# Substitutions in a minibinder against a DUF309 domain-containing protein

The target is a bacterial DUF309 domain-containing protein.

Target sequence: MKLRSLQLQNMVDDRFYRACEHFDNEEYFEAHEVWEDLWNEAHGARHAFLQCLIQVAVALHHGRNGNWNGARKLCASALGYLEKGREEGKEVDLDRLRDHVLELELSIQKLMTGEPGEISYFKLPRI

Starting binder sequence: SPPPLTPAQEARNARIRAAIAVRRRRYRARLAELRRRGLGSEDDRELARDLEQRLDYLAGIEAEL

Predicted structure:
Amino acid sequence: MKLRSLQLQNMVDDRFYRACEHFDNEEYFEAHEVWEDLWNEAHGARHAFLQCLIQVAVALHHGRNGNWNGARKLCASALGYLEKGREEGKEVDLDRLRDHVLELELSIQKLMTGEPGEISYFKLPRI
Amino acid sequence: SPPPLTPAQEARNARIRAAIAVRRRRYRARLAELRRRGLGSEDDRELARDLEQRLDYLAGIEAEL
Repeated sequence: MKLRSLQLQNMVDDRFYRACEHFDNEEYFEAHEVWEDLWNEAHGARHAFLQCLIQVAVALHHGRNGNWNGARKLCASALGYLEKGREEGKEVDLDRLRDHVLELELSIQKLMTGEPGEISYFKLPRI
Repeated sequence: SPPPLTPAQEARNARIRAAIAVRRRRYRARLAELRRRGLGSEDDRELARDLEQRLDYLAGIEAEL
């Protein structure tokens, strides 16, 4: 039934955007929890897109807490999943996200070399 | 050195530890299932790598609490 299908789609959209709000409020563990639930239900490129978002959230969590090597590794991994998930990640401007993740990775690398600086935080670039 | 945790921060950390414990159990069970099947397909191997990565960052989060 089309009405029931629209109701189910609205429930998925609500969870996705609640995680976006968690992310934008720097509540990265909470964002990851919600996106993970969606990830468990997803396949193919949608699965890869959600994996990218989860890894970005955890990278920012680790960067904030000083686990810079872990954060850098997750940035690199997330960029791979971003490309795998490109066709099914229409809620997010993935080109802007890629640029943000690259800037995040560079800010972490500077901190790892002892340069003064800050983690390059960002809000999720939504469409 | 960082200041002592507030009661609200301690409560949040306790909730996170509990959520990590549930997820760690789920991921370990799913990973064991995939390994029992032999990891024959690329999809199975990719999912296993994803699950291992999730276990790794959950351990990192817990260690930082």

All structures and outcomes here are computed predictions, and none comes from an experiment.

## Asp50 to Pro and Gly60 to Asp

Would changing Asp50 to Pro and Gly60 to Asp, both in the binder's second helix, make a stronger or a weaker candidate?

Stronger, the prediction suggests, and it becomes the running best. Asp50 rests against target Gln51 and hydrogen-bonds to target Tyr81. Pro50 gives up that bond but lays its nonpolar ring against the target's Trp39 as well as Gln51. Gly60 grazes target His62, and Asp60 also brushes target Asn67. Either substitution could account for the gain.

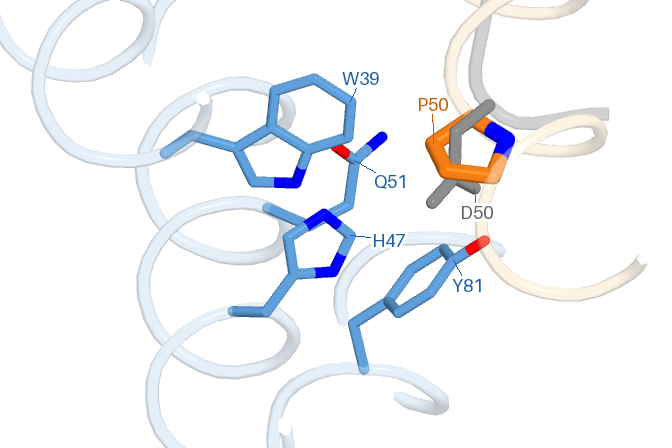
Binder Asp50 to Pro, with the old side chain in gray, the new one in orange, and target Trp39, His47, Gln51 and Tyr81 in blue. Dashes in these pictures mark polar contacts in a single prediction; a bond that most other predictions lack is treated as absent in the text.

## Arg54 to Gln and Glu64 to Asp

Is changing Arg54 to Gln and Glu64 to Asp in the second helix favourable for binding?

No, it is predicted to be unfavourable, and the running best stands. Arg54 forms a salt bridge with target Glu36, hydrogen-bonds to target Gln51 and lies against target Trp39 and Ile54, whereas Gln54 only skims the site. The shorter Asp64 loses the hydrogen bonds Glu64 makes to target His62 and Asn67. Both losses may contribute.

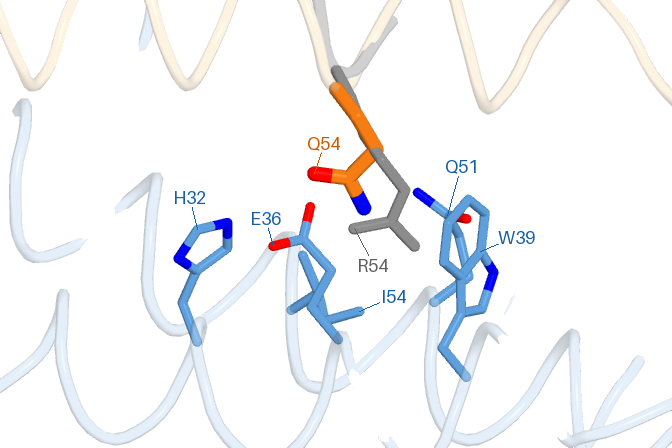
Binder Arg54 to Gln, with target His32, Glu36, Trp39, Gln51 and Ile54.

## Arg49 to His

Does binding rise after changing Arg49 to His in the second helix?

No, predicted binding stays about flat, so Arg49 remains. The arginine sits near the like charge of target Lys84, while histidine just reaches target Tyr81. Removing the apparent repulsion brings no clear benefit, which suggests that it costs little.

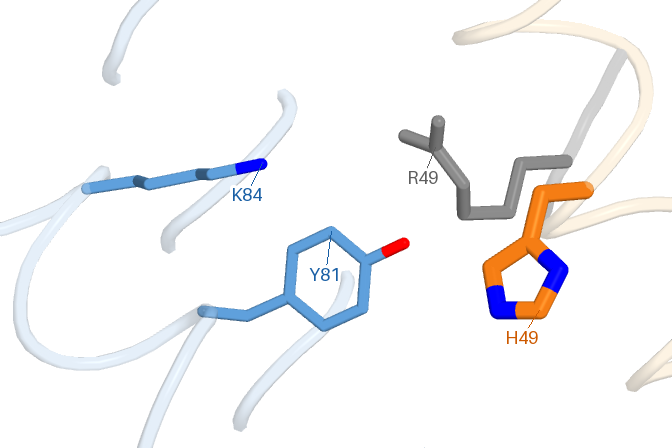
Binder Arg49 to His, with target Tyr81 and Lys84.

## Arg15 to Pro and Leu47 to Ile

Would Arg15 to Pro in the first helix, with Leu47 to Ile in the second, strengthen the binder's grip?

No, the modelled grip is far weaker, and neither is kept. In the running best, Arg15 forms salt bridges with target Glu30 and Glu33, and Leu47 grazes target His47. The candidate cannot be placed reliably on the target, so its contacts are unknown. Proline removes a charge and may disrupt the first helix, though its effect is not isolated.

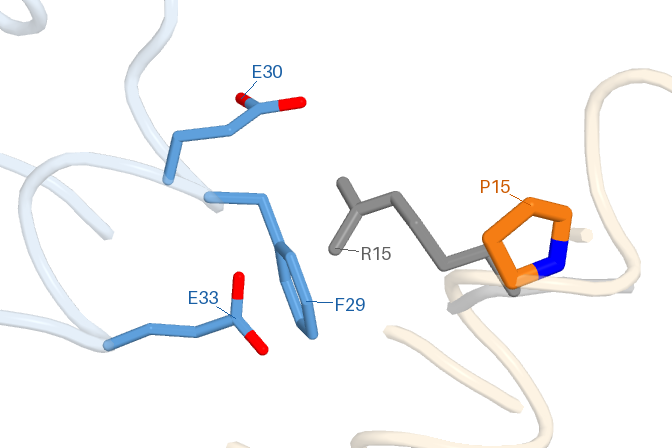
Binder Arg15 to Pro, overlaid on the earlier design's pose, with target Phe29, Glu30 and Glu33.

## Asp60 to Asn

Does Asp60 to Asn in the second helix give tighter, looser or the same binding?

Looser, by prediction, so Asp60 stays. Asparagine sits more firmly against target His62 than aspartate does, but binder Glu64 loses its hydrogen bond to that histidine. Binder Gln53 also loses its bond to target Ser77, and binder Tyr57 its contact with target Leu74. As the two side chains are similar in size, the negative charge may be what helps here.

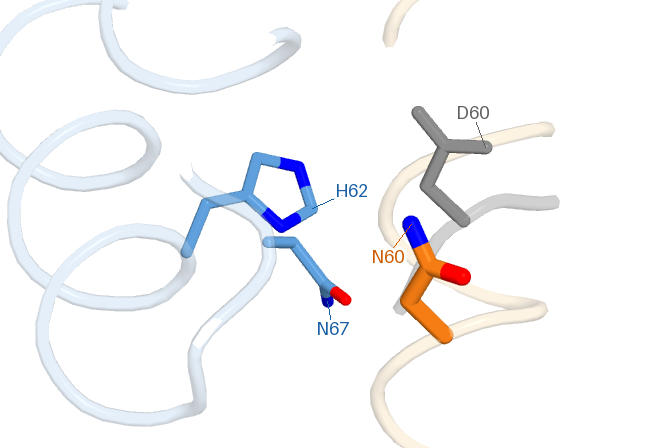
Binder Asp60 to Asn, with target His62 and Asn67.

## Leu51 to Ser and Tyr57 to Arg

What affinity change is expected from Leu51 to Ser and Tyr57 to Arg in the second helix?

A large decrease is expected, and the running best is unchanged. Leu51 leans on target Trp39, while Tyr57 covers target His32, Val58 and Leu74 and hydrogen-bonds to target Glu36. No dependable bound arrangement emerges for the candidate. Losing leucine's nonpolar contact or bringing a charge to a partly hydrophobic patch could each be responsible.

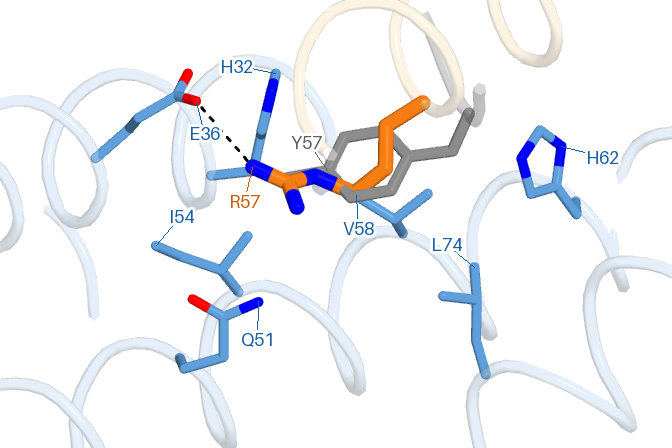
Binder Tyr57 to Arg, with target residues including His32, Glu36, Val58 and Leu74.

## Tyr57 to Ser and Leu58 to Phe

Would Tyr57 to Ser and Leu58 to Phe, neighbours in the second helix, make a stronger or a weaker candidate?

Far stronger, according to the prediction, and both enter the running best. Ser57 keeps only glancing contacts where tyrosine fits closely, and Phe58 brushes target His32, as leucine does, along with target Glu36. Elsewhere, binder Tyr27 gains contact with target Trp39 and a hydrogen bond to target Asn40, and binder Pro50 meets target His47, while binder Arg23 and Arg54 lose some contacts. The binder may be settling differently, but the contacts do not readily explain so large a gain.

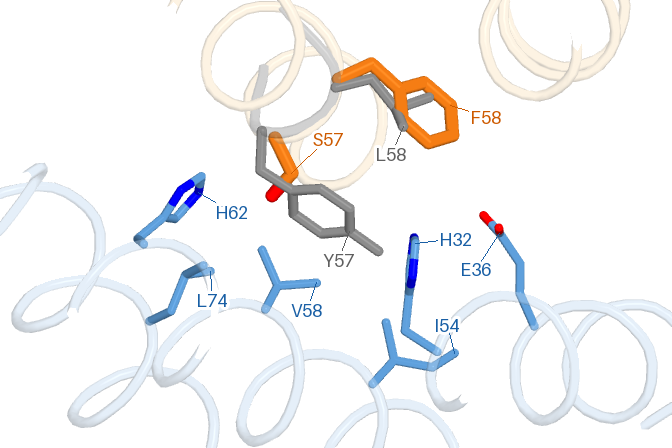
Binder Tyr57 to Ser and Leu58 to Phe, with target His32, Glu36, Ile54, Val58, His62 and Leu74.

## Arg54 to Asn

Is Arg54 to Asn in the second helix a favourable substitution?

Yes, it is computed to be favourable, and it joins the running best. Arginine's salt bridge with target Glu36, hydrogen bond to target His32 and packing against target Trp39 and Ile54 give way to a hydrogen bond with target Gln51. Meanwhile binder Phe58 settles against target Glu36, and binder Arg23 against target Glu33. A compact polar side chain may let these other residues sit closer.

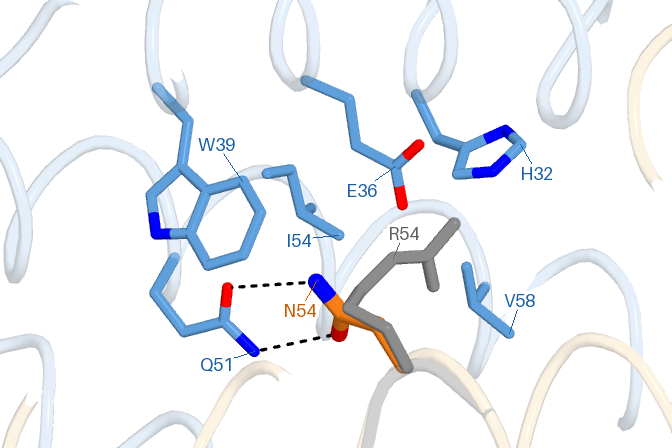
Binder Arg54 to Asn, with target His32, Glu36, Trp39, Gln51, Ile54 and Val58.

## Pro50 to Leu and Glu64 to Phe

Does binding rise after changing Pro50 to Leu and Glu64 to Phe in the second helix?

No, predicted binding falls steeply, and both are dropped. Leu50 keeps proline's contacts with target Trp39 and Gln51 and adds target Tyr81. Phe64 rests on target Gly66 and Asn67, but its ring cannot replace glutamate's hydrogen bonds to target His62, Asn65 and Asn67. Binder Gln53 also loses its bond to target Ser77. This candidate cannot show which substitution costs more.

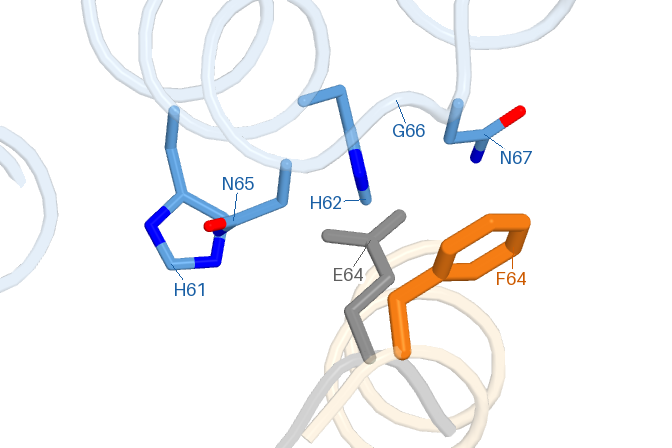
Binder Glu64 to Phe, with target His61, His62, Asn65, Gly66 and Asn67.

## Ala21 to Glu and Ile61 to Phe

Would Ala21 to Glu in the first helix, with Ile61 to Phe in the second, strengthen the grip?

No, the predicted grip weakens, and the running best holds. Neither residue at binder position 21 makes lasting contact with the target. Ile61 sits against target Phe29, and Phe61 extends to target His32, Val58, His61 and His62 too, while binder Glu64 loses its hydrogen bond to target Asn67. The larger ring may crowd this region, although an effect of Glu21 cannot be excluded.

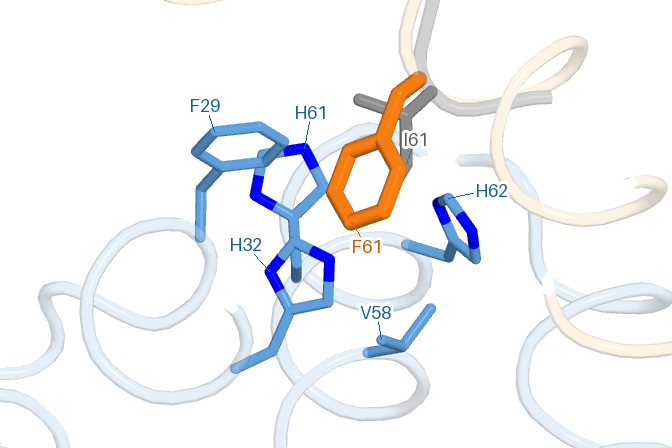
Binder Ile61 to Phe, with target Phe29, His32, Val58, His61 and His62.

## Pro50 to Val

Is binding tighter, looser or the same with Pro50 to Val in the second helix?

Much looser in the model, so Pro50 stays. Valine keeps the contacts with target Trp39 and Gln51 and adds target Tyr81, and binder Glu46 gains a salt bridge with target Lys84. However, binder Leu51 comes away from target Trp39, and binder Phe58 from target Glu36. Together with the Leu50 candidate, this suggests that proline's shape or backbone constraint matters more than added nonpolar contact.

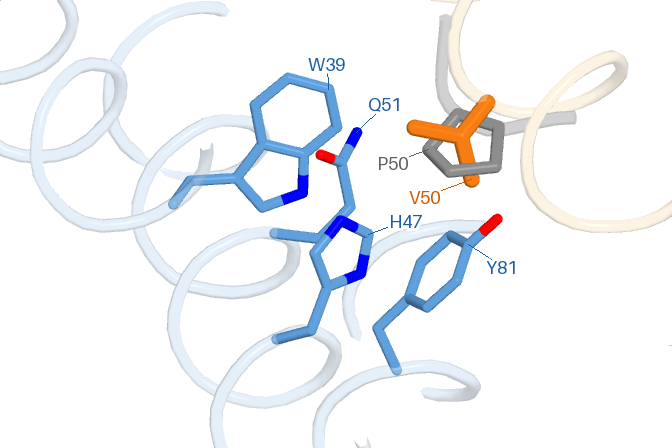
Binder Pro50 to Val, with target Trp39, His47, Gln51 and Tyr81.

## Arg12 to Ser

What affinity change is expected from Arg12 to Ser in the first helix?

None to speak of is predicted, and the running best keeps Arg12. Arginine forms a salt bridge with target Glu30, whereas serine finds no stable partner. The bridge seems dispensable, as can happen when water competes for a charge pair.

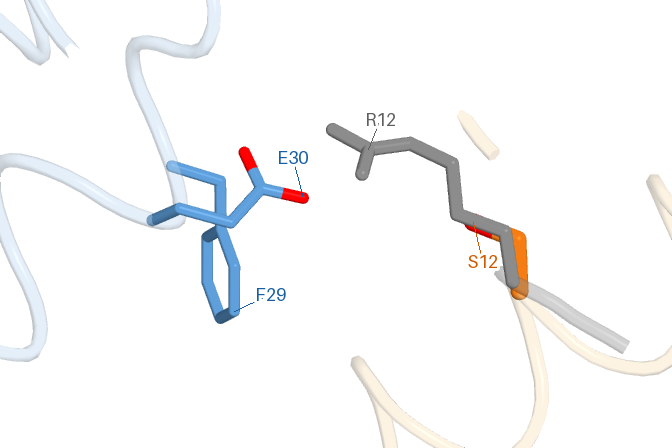
Binder Arg12 to Ser, with target Phe29 and Glu30.

## Arg49 to Ile

Would Arg49 to Ile in the second helix make a stronger or a weaker candidate?

Neither; it is predicted to be about equivalent and is not adopted. Like histidine, isoleucine removes the positive charge near target Lys84 and only grazes target Tyr81. Such different side chains faring alike suggests that this position contributes little.

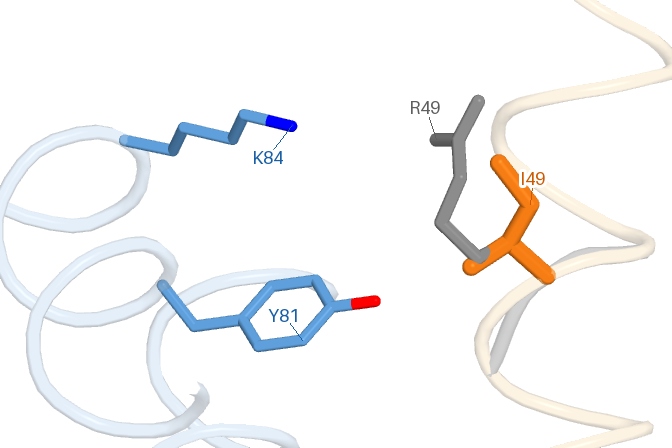
Binder Arg49 to Ile, with target Tyr81 and Lys84.

## Arg23 to Met and Asn54 to Gln

Is Arg23 to Met in the first helix, with Asn54 to Gln in the second, favourable for binding?

No, it is predicted to be highly unfavourable, and neither is carried forward. Arg23 forms salt bridges with target Glu33, Glu36 and Asp37, while neutral methionine lies against target Phe29 instead. Gln54 hydrogen-bonds to target Glu36 in place of target Gln51, and binder Phe58 loses its packing on that glutamate. Leaving the acidic patch without this arginine is a plausible cause, but the longer amide may also hurt.

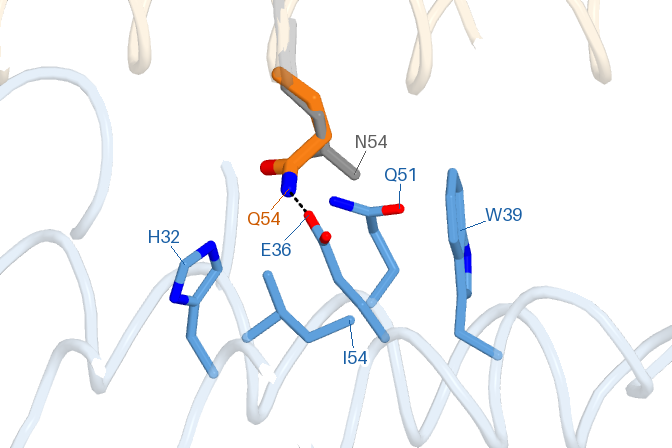
Binder Asn54 to Gln, with target His32, Glu36, Trp39, Gln51 and Ile54.

## Tyr27 to Asp and Glu64 to Thr

Does binding rise after changing Tyr27 to Asp in the first helix and Glu64 to Thr in the second?

No, computed binding falls, leaving the running best in place. Tyr27 hydrogen-bonds to target Glu36 and rests against both it and target Trp39. Aspartate instead sets a negative charge beside that glutamate. Thr64 makes no sustained contact, giving up glutamate's bonds to target His62, Asn65 and Asn67. Repulsion and lost bonds may both play a part.

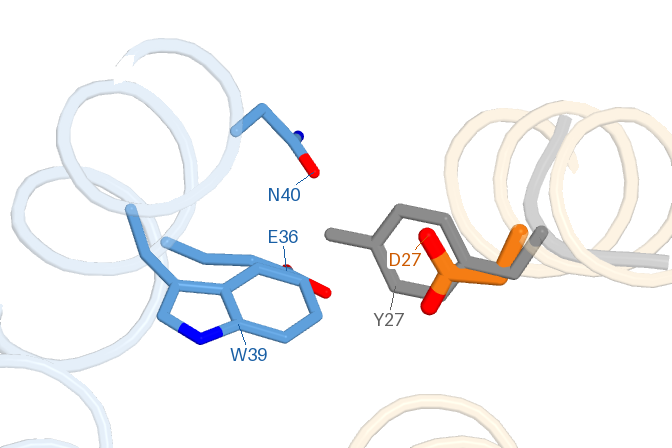
Binder Tyr27 to Asp, with target Glu36, Trp39 and Asn40.

## Arg23 to Ser and Glu64 to His

Would Arg23 to Ser in the first helix, with Glu64 to His in the second, strengthen the grip?

No, the modelled grip weakens, and both are set aside. Ser23 scarcely reaches target Glu36 and forms none of arginine's salt bridges. His64 lies against target Asn67 without glutamate's hydrogen bonds. New contacts from binder Pro50 to target His47 and from binder Gln53 to target Tyr81 apparently do not compensate.

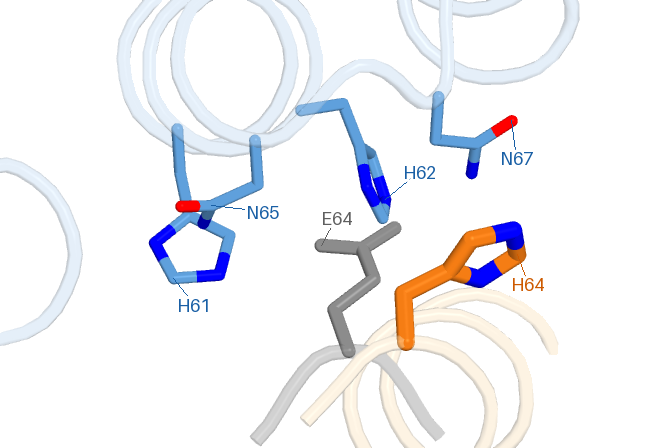
Binder Glu64 to His, with target His61, His62, Asn65 and Asn67.

## The resulting design and what the target wants

The best design overall carries Asp50 to Pro, Arg54 to Asn, Tyr57 to Ser, Leu58 to Phe and Gly60 to Asp. It is predicted to bind far better than the start, with a confidently modelled interface.

Final binder sequence: SPPPLTPAQEARNARIRAAIAVRRRRYRARLAELRRRGLGSEDDRELARPLEQNLDSFADIEAEL

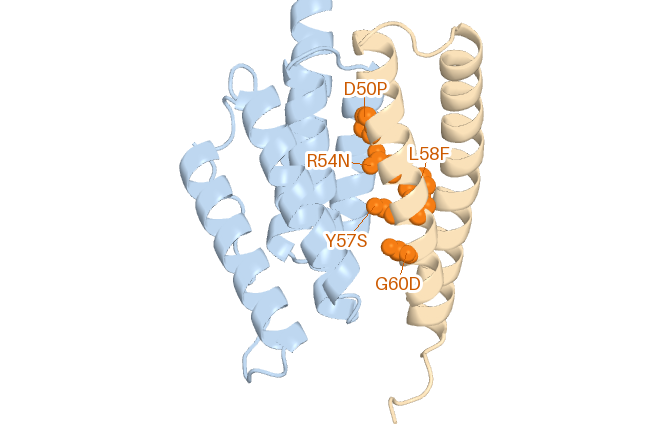
The final complex, with the target in pale blue, the binder in pale orange and side chains that differ from the start as orange spheres.

On the binder's first helix, the predictions favour a positive Arg23 facing target Glu33, Glu36 and Asp37, and an aromatic, hydrogen-bonding Tyr27 beside target Glu36 and Trp39. The binder's nonpolar Ile16, Ala19 and Ile20, never varied, join its Ile61 around target Phe29.

On the second helix, they favour Pro50 against target Trp39, a short polar Asn54 at target Gln51, a small Ser57 paired with an aromatic Phe58, and an acidic Asp60 by target His62. Binder Glu64 supplies hydrogen bonds to target His62, Asn65 and Asn67, as the unvaried Gln53 does to target Gln55, Ser77 and Tyr81. Single substitutions support the preferences at binder positions 50, 54 and 60 and suggest that 12 and 49 are tolerant. The other tested preferences rest on paired changes.

The predictions argue against valine at binder position 50 and asparagine at 60. Less directly, they argue against proline at 15, an uncharged residue at 23, an acid at 27, leucine at 50, serine at 51 with arginine at 57, glutamine at 54, a bulky ring at 61 and replacing Glu64.